# Tuning a minibinder against a UrcA family protein

An exposed strand edge offers backbone hydrogen bonds to any strand that lines up beside it, while nearby greasy side chains and charged groups each ask for different partners. That is the problem posed by this site on a UrcA family protein from Burkholderiales. All structures here are predictions, and effects on binding are judged from their computed interface scores, without measurement.

Target sequence: MLNRTTTYKVSLALCSAMLCAATSAAPETAPRVAVNDPKVLMLAAIDAPDGRAAGKLTGELADAITQRFSATSALFMEVTTLARYAQDGCRRLNVRFWQEGVRLAAGQALHKQTIDIGINYCRNGQPPASLRLEKTP

Starting binder, 90 residues: MDDTLFKIFIKKIIQFIKEIQRQAQEEIKKGEQDVSIRIDLSEIQEFMQNFPKGKNRKKWKKKWKKMDIILFIIVLIFYFLLYIKKKKKK

Predicted complex (target, then binder):
Amino acid sequence: MLNRTTTYKVSLALCSAMLCAATSAAPETAPRVAVNDPKVLMLAAIDAPDGRAAGKLTGELADAITQRFSATSALFMEVTTLARYAQDGCRRLNVRFWQEGVRLAAGQALHKQTIDIGINYCRNGQPPASLRLEKTP
Amino acid sequence: MDDTLFKIFIKKIIQFIKEIQRQAQEEIKKGEQDVSIRIDLSEIQEFMQNFPKGKNRKKWKKKWKKMDIILFIIVLIFYFLLYIKKKKKK
Repeated sequence: MLNRTTTYKVSLALCSAMLCAATSAAPETAPRVAVNDPKVLMLAAIDAPDGRAAGKLTGELADAITQRFSATSALFMEVTTLARYAQDGCRRLNVRFWQEGVRLAAGQALHKQTIDIGINYCRNGQPPASLRLEKTP
Repeated sequence: MDDTLFKIFIKKIIQFIKEIQRQAQEEIKKGEQDVSIRIDLSEIQEFMQNFPKGKNRKKWKKKWKKMDIILFIIVLIFYFLLYIKKKKKK
């Protein structure tokens, strides 16, 4: 059985840990990595075990888009692998950009804007030479 | 050869832009809160990959290697979404 003094110190440490955890876990899920180049996330998706990578686009283009649409969120980006080609490091990718709180005209309700881009893409930045799919083992 | 290939490329870009505008207008007409645009770069990529052999093929491949096609497409999409914003007056 812990002594009175030891119990107090343990309780204080737990409260501090809970406050830090609550601050870390407040308003959204896991924080998205910021990239100024979409290709970084496309490469990450090619190398990821689940074929996925998520982040947000930053920089002058992202800022211009956000300002122009009066968006209330960052410009989010998600890359998913739709297919694996026989050529090593080559994939069929879906690149999704989305933003919330978009206002297209003054007085219009806010909405979500999503753009999905299908692309054939290899680790070297080029399209694959062939669209033949990877054979199953 | 280059002029002909450039005209074909521009034609494909125009078709691409028209499809973006068509989808955006359809989403707005639905009156839904969310707008969703779906595009596919496969046809443009296939055209670029299968350029006919010729005197300027090496020069074209070098240009395309330097071009950030993803950023270029992003700019086109959002530029033409801005166009639709201006047209929504009624």

The binder's strand pairs with target residues Lys112 to Gly118, and its fourth helix covers a hydrophobic patch including the target's Ile65, Phe69 and Ile115. Every change is to the binder, and each design is built on and compared with the best design so far.

## I39A and F78I

With I39A and F78I, the design scores about level with the start, which is kept. Strand residue Ala39 retains the backbone bonds to the target's Asp116 and Gly118 but stops touching Ile117. In the fourth helix, Ile78 only grazes the patch that Phe78 covered. The pose shifts, and the contacts do not explain why these losses cost so little.

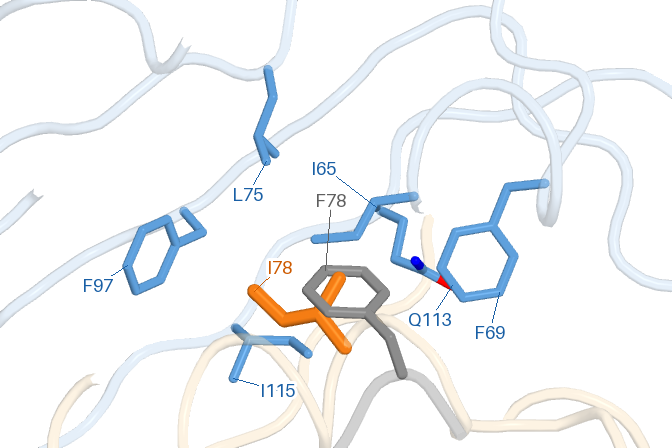
F78I beside target Ile65, Phe69 and Ile115, with the old side chain gray, the new one orange and target residues blue. In every panel, a dashed line is a polar contact in that particular model; the text follows the consensus of the predictions, so the two can differ.

## L41I and L82D

Together, L41I and L82D are predicted to boost binding, and both carry forward. Just past the strand, Ile41 packs against the target's Ile117 and Ile119 as leucine did. Loop residue Asp82 still lies against the target's Arg68 and Phe69, but adds a salt bridge to the arginine. That charge pairing is a plausible source of the gain.

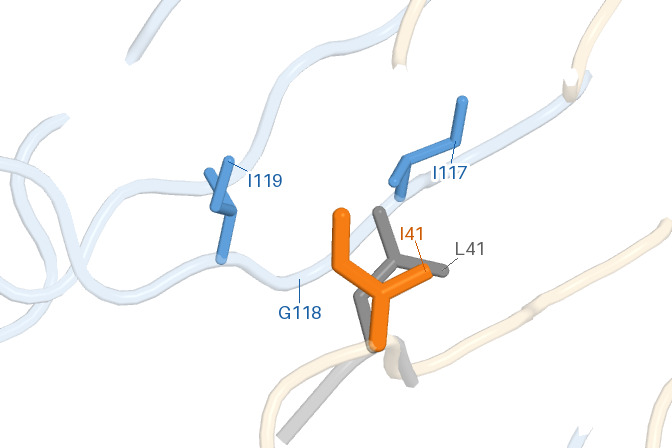
L41I with target Ile117, Gly118 and Ile119, the old binder overlaid on the new pose.

## Q15Y and I70M

The design with Q15Y and I70M scores below the best so far and is dropped. Position 15, in the first helix, makes no lasting contact either way. In the fourth helix, Met70 keeps most of isoleucine's partners but loses the target's Phe97. A flexible chain may fit here less well than a branched one.

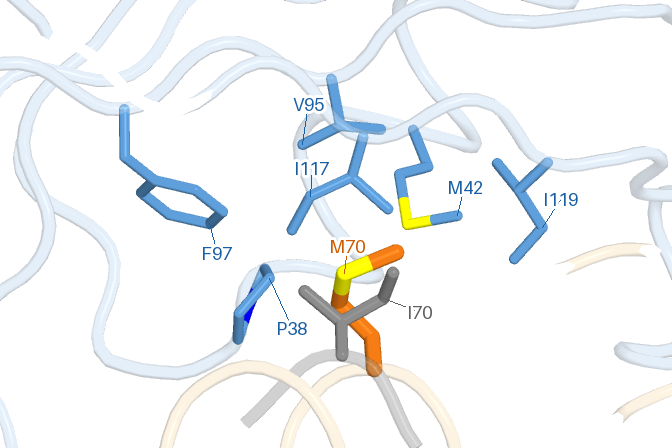
I70M among target Pro38, Met42, Val95 and Phe97.

## R38Y and F78N

Predicted binding diminishes with R38Y and F78N, so neither stays. On the strand, Tyr38 trades a salt bridge with the target's Asp116 for a hydrogen bond to Arg92. Asn78 bonds to the target's Gln113 but leaves Ile65, Leu75 and Ile115. A polar amide is probably a poor cover for that patch.

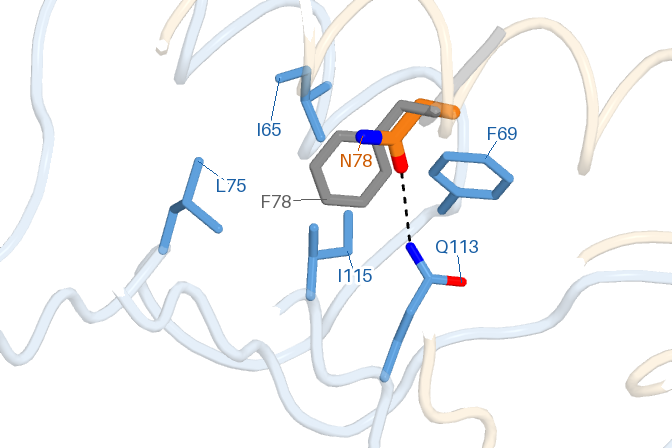
F78N near target Ile65, Phe69, Gln113 and Ile115.

## D34S and F78M

D34S with F78M also scores below the best design so far and is discarded. At the start of the strand, Ser34 loses aspartate's packing and hydrogen bond with the target's Lys112. Met78 keeps the ring's contacts except for target Leu75. Either loss could be responsible.

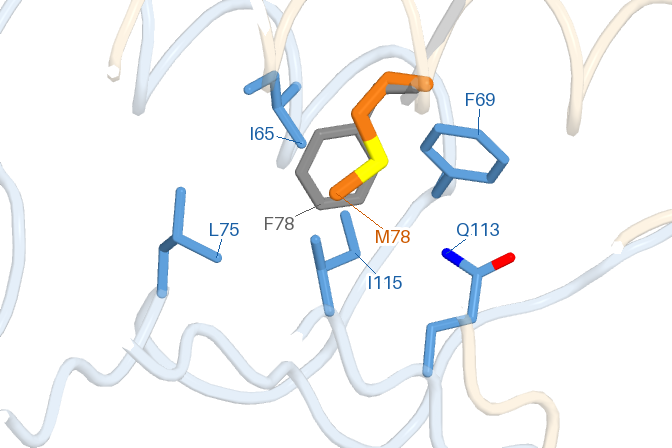
F78M near target Ile65, Phe69, Leu75 and Ile115.

## I41L and E43P

Combining I41L and E43P leaves predicted binding about unchanged, and neither is adopted. The pose shifts, but Leu41 holds the same target partners, and position 43 in the second helix stays clear of the interface. Since leucine returns without evident cost, the earlier gain more likely came from Asp82.

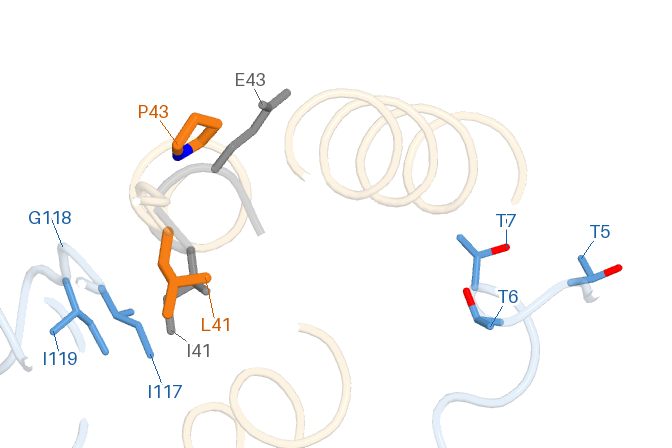
I41L and E43P, with target Ile117, Gly118 and Ile119.

## I37L and K86P

I37L plus K86P scores above the best design so far and replaces it. Strand residue Leu37 keeps the backbone bonds to the target's Thr114 and Asp116. Pro86 removes a positive loop charge near the target's Arg68, presumably easing repulsion. The pose also shifts, and binder Gln33 gains backbone bonds to the target's His111 and Lys112. Neither change can be credited alone.

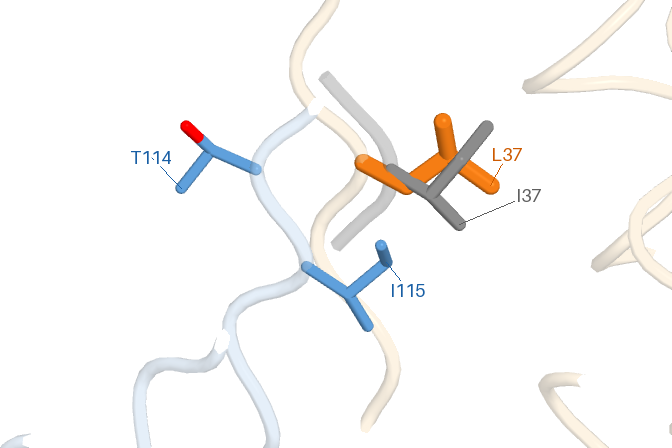
I37L beside target Thr114 and Ile115.

## Q33A and L37G

Q33A and L37G are predicted to diminish binding sharply and are rejected. In the loop before the strand, Ala33 loses packing on the target's His111 and the bond to Lys112. Gly37 keeps its backbone bonds, but the pose moves. Glycine is flexible and forms strands poorly, so it may loosen the binder's own structure.

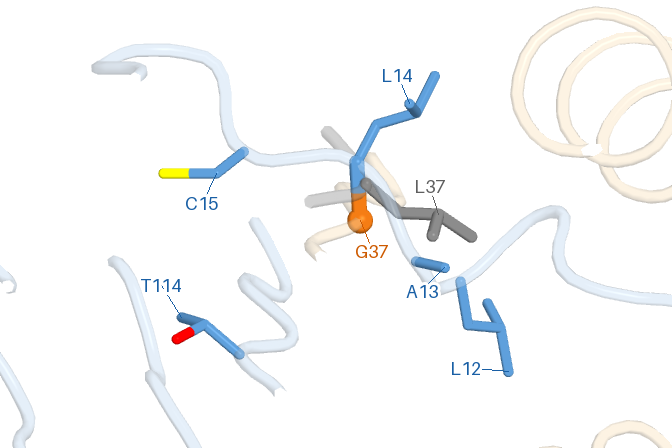
L37G with target Thr114 and Leu12 to Cys15, the old binder overlaid on the new pose.

## R38H and F78V

The score holds roughly steady with R38H and F78V, and the best design so far stands. His38 removes a like-charge approach to the target's Arg96 and hydrogen-bonds to Asp116. Val78 still touches the target's Ile65 but loses Phe97 and Ile115. The effects may offset each other, or a branched hydrophobe may suffice at 78.

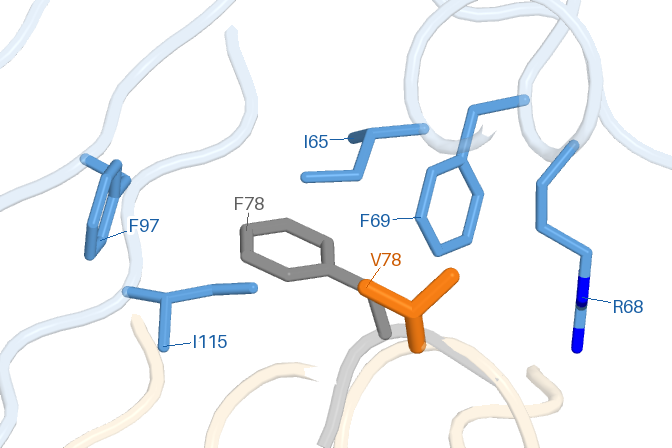
F78V among target Ile65, Arg68, Phe97 and Ile115.

## I28V and E32D

I28V and E32D make little predicted difference and are left behind. Val28, in the first helix, no longer reaches the target's Gln108. Loop residue 32 merely brushes the target with either acid. Both positions appear peripheral.

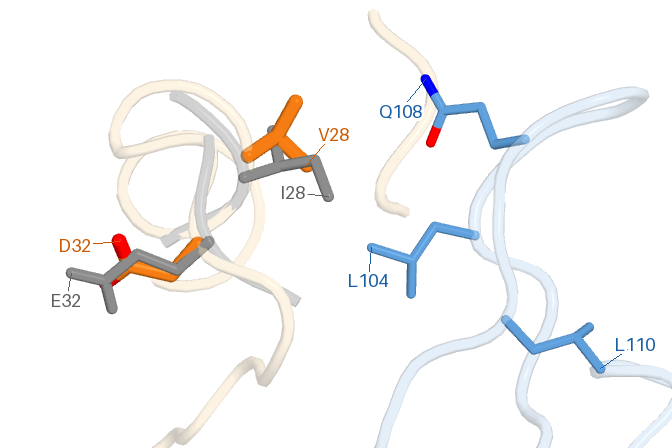
I28V and E32D near target Leu104, Gln108 and Leu110.

## L81D and Y83I

With L81D and Y83I, the design scores far below the best so far and is abandoned. Both sit in the loop after the fourth helix. Asp81 gains a salt bridge to the target's Arg68 but gives up Phe69 and Ile115, while Ile83 loses tyrosine's contacts with Leu104, Leu110 and Gln113. The pose shifts, and the new charge pair seems unable to replace the lost packing.

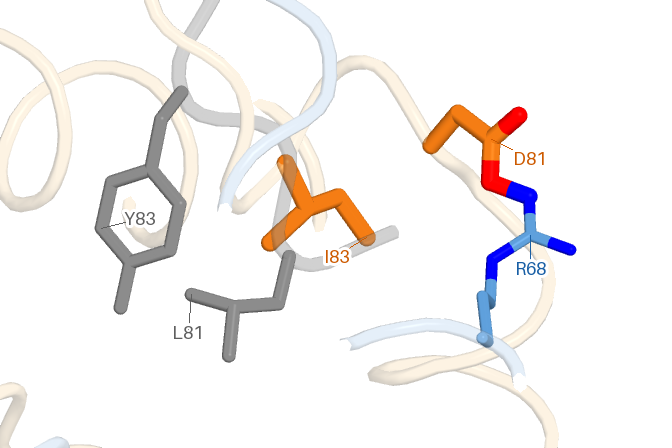
L81D and Y83I with target Arg68, the old binder overlaid on the new pose.

## D34E and L37H

A large drop in predicted binding follows D34E and L37H, and neither is retained. Glu34 still rests on the target's Lys112. His37 keeps its backbone bonds and even touches the target's Ile115, but the pose shifts and neighboring binder Val35 loses its packing on Leu110 and Gln113. A polar ring may sit awkwardly in leucine's place.

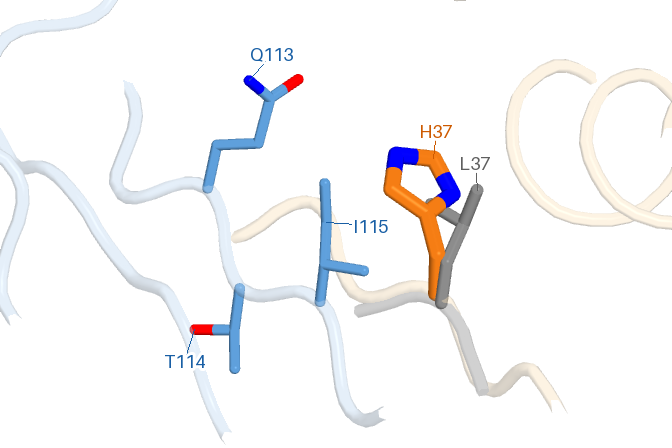
L37H beside target Gln113, Thr114 and Ile115.

## L37H and Q45T

Paired with Q45T, L37H again scores far below the best design so far, and the pair is dropped. Thr45, in the second helix, loses the target's Pro127 and barely reaches Ile119. His37 preserves the strand pairing, so its contacts explain little, but its presence in both designs suggests that it contributes.

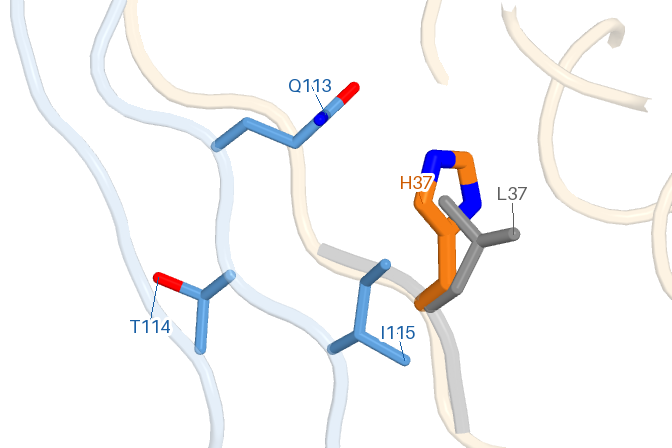
L37H alongside target Gln113 to Ile115.

## D34Q and Y83N

D34Q and Y83N score about even with the best design so far, which remains. Gln34 packs on the target's Lys112, apparently without needing a charge. Asn83 loses all of tyrosine's contacts at little evident cost, pointing to Asp81 as the likelier cause of the drop with L81D and Y83I.

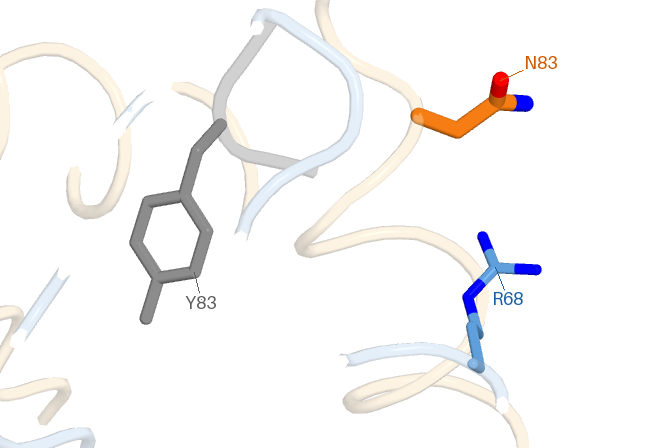
Y83N with target Arg68, the old binder overlaid on the new pose.

## Q33K and I70V

Predicted binding hardly moves with Q33K and I70V, and they are not carried forward. Lys33 loses side-chain contact with the target's His111 but keeps the backbone bonds, which may matter more. Val70, branched like isoleucine, still packs on the target's Lys39, Met42 and Tyr121.

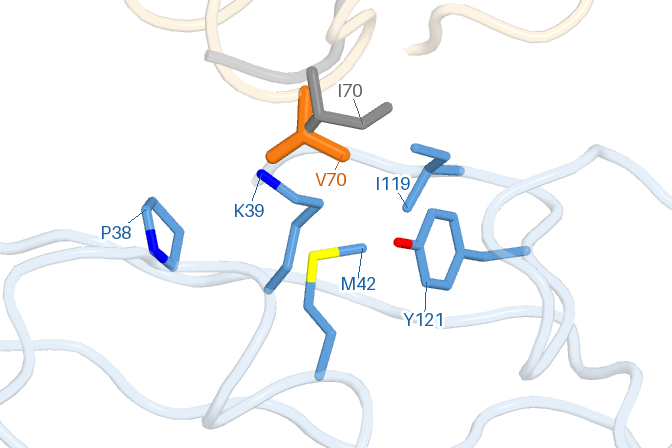
I70V among target Lys39, Met42 and Tyr121.

## V75Y and L81D

V75Y with L81D is predicted to diminish binding greatly and is set aside. In the fourth helix, bulky Tyr75 loses valine's contact with the target's Leu61. Asp81 again gives up packing on the target's Phe69 and Ile115, this time without a salt bridge. The repeat supports a hydrophobic preference at 81.

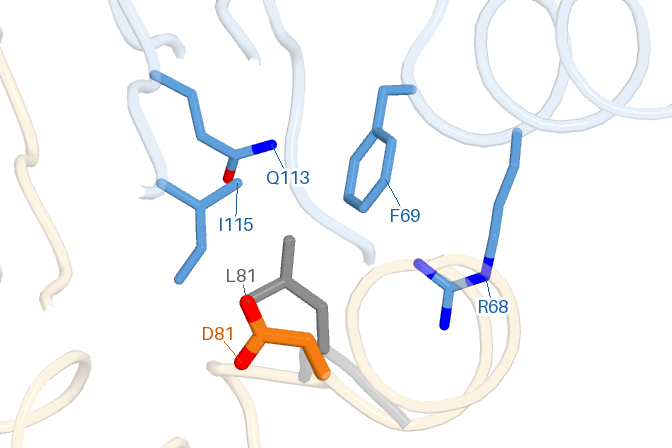
L81D near target Arg68, Phe69 and Ile115.

## D68P and Y79N

The design carrying D68P and Y79N falls far below the best so far in score and is rejected. Just before the fourth helix, binder Pro68 loses the salt bridge to target Lys39, and its rigid backbone may help cause the accompanying shift in pose. Position 79, within the helix, only skims the target either way.

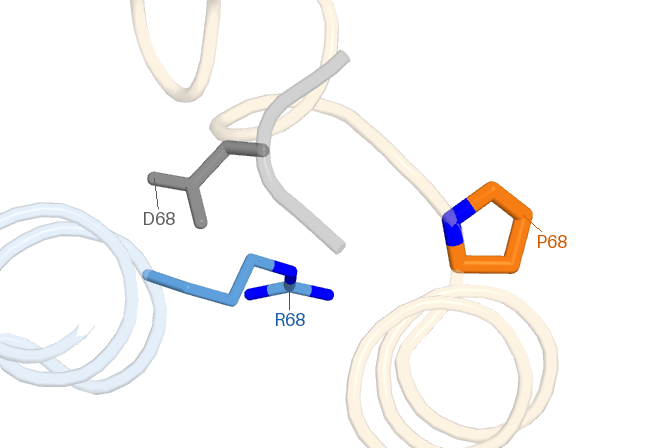
D68P with target Arg68, the old binder overlaid on the new pose.

## D34L and I74V

D34L and I74V score far below the best design so far and are discarded. Previously, Asp34 rested on the target's Lys112, and Ile74 in the fourth helix on Pro38 and Phe97. The new complex cannot be placed with confidence, so its contacts offer no explanation.

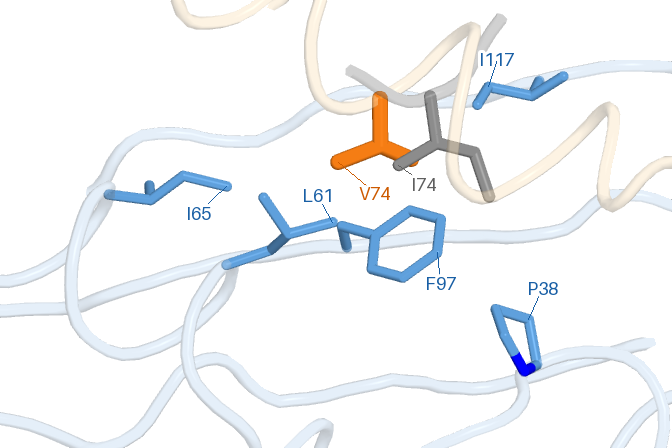
I74V near target Pro38, Leu61 and Phe97.

## I39H and E46T

I39H and E46T diminish predicted binding steeply, and neither is kept. His39 maintains its backbone bonds, but binder Gln33 loses its pairing at the strand's other end. Thr46, in the second helix, leaves the target's Pro127. Since alanine was tolerated at 39, histidine's bulk or polarity is a possible cause.

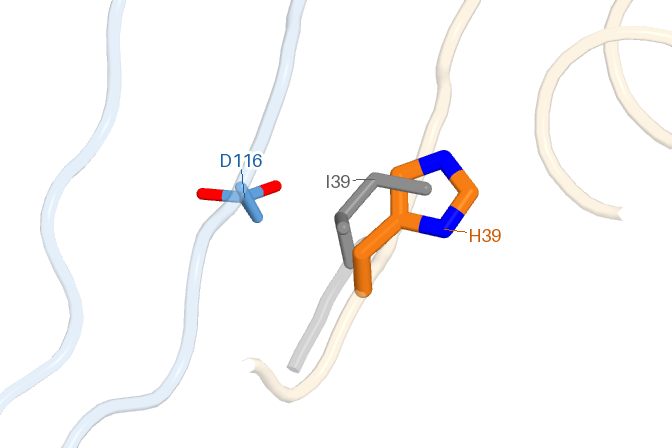
I39H beside target Asp116.

## The best design

The best design overall carries I37L, L41I, L82D and K86P. It scores far above the start, with a confidently predicted interface.

Final sequence: MDDTLFKIFIKKIIQFIKEIQRQAQEEIKKGEQDVSLRIDISEIQEFMQNFPKGKNRKKWKKKWKKMDIILFIIVLIFYFLDYIKPKKKK

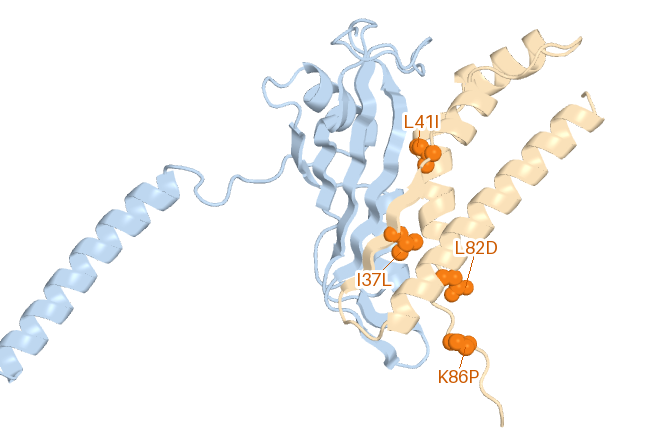
The final complex, with the target pale blue, the binder pale orange and side chains differing from the start as orange spheres.

## What this target wants

The predictions favor backbone pairing from binder residues 33, 35, 37, 39 and 41 along the target's His111 to Gly118. Aliphatic side chains suit 37, 39 and 41, while designs with glycine at 37, or histidine at 37 or 39, score much lower.

On the helical side, the models favor branched hydrophobes at binder 70, 74 and 75, phenylalanine or a branched hydrophobe at 78, and leucine at 81 against the target's Phe69 and Ile115. They also favor keeping binder Asp68 opposite target Lys39.

Near the target's Arg68, less positive charge appears helpful, with aspartate at binder 82 and no lysine at 86, although the final model no longer shows the Asp82 salt bridge. Avoid gaining such a charge pair at the expense of hydrophobic packing, as at 81. Because the changes came in pairs, each of these preferences remains an inference.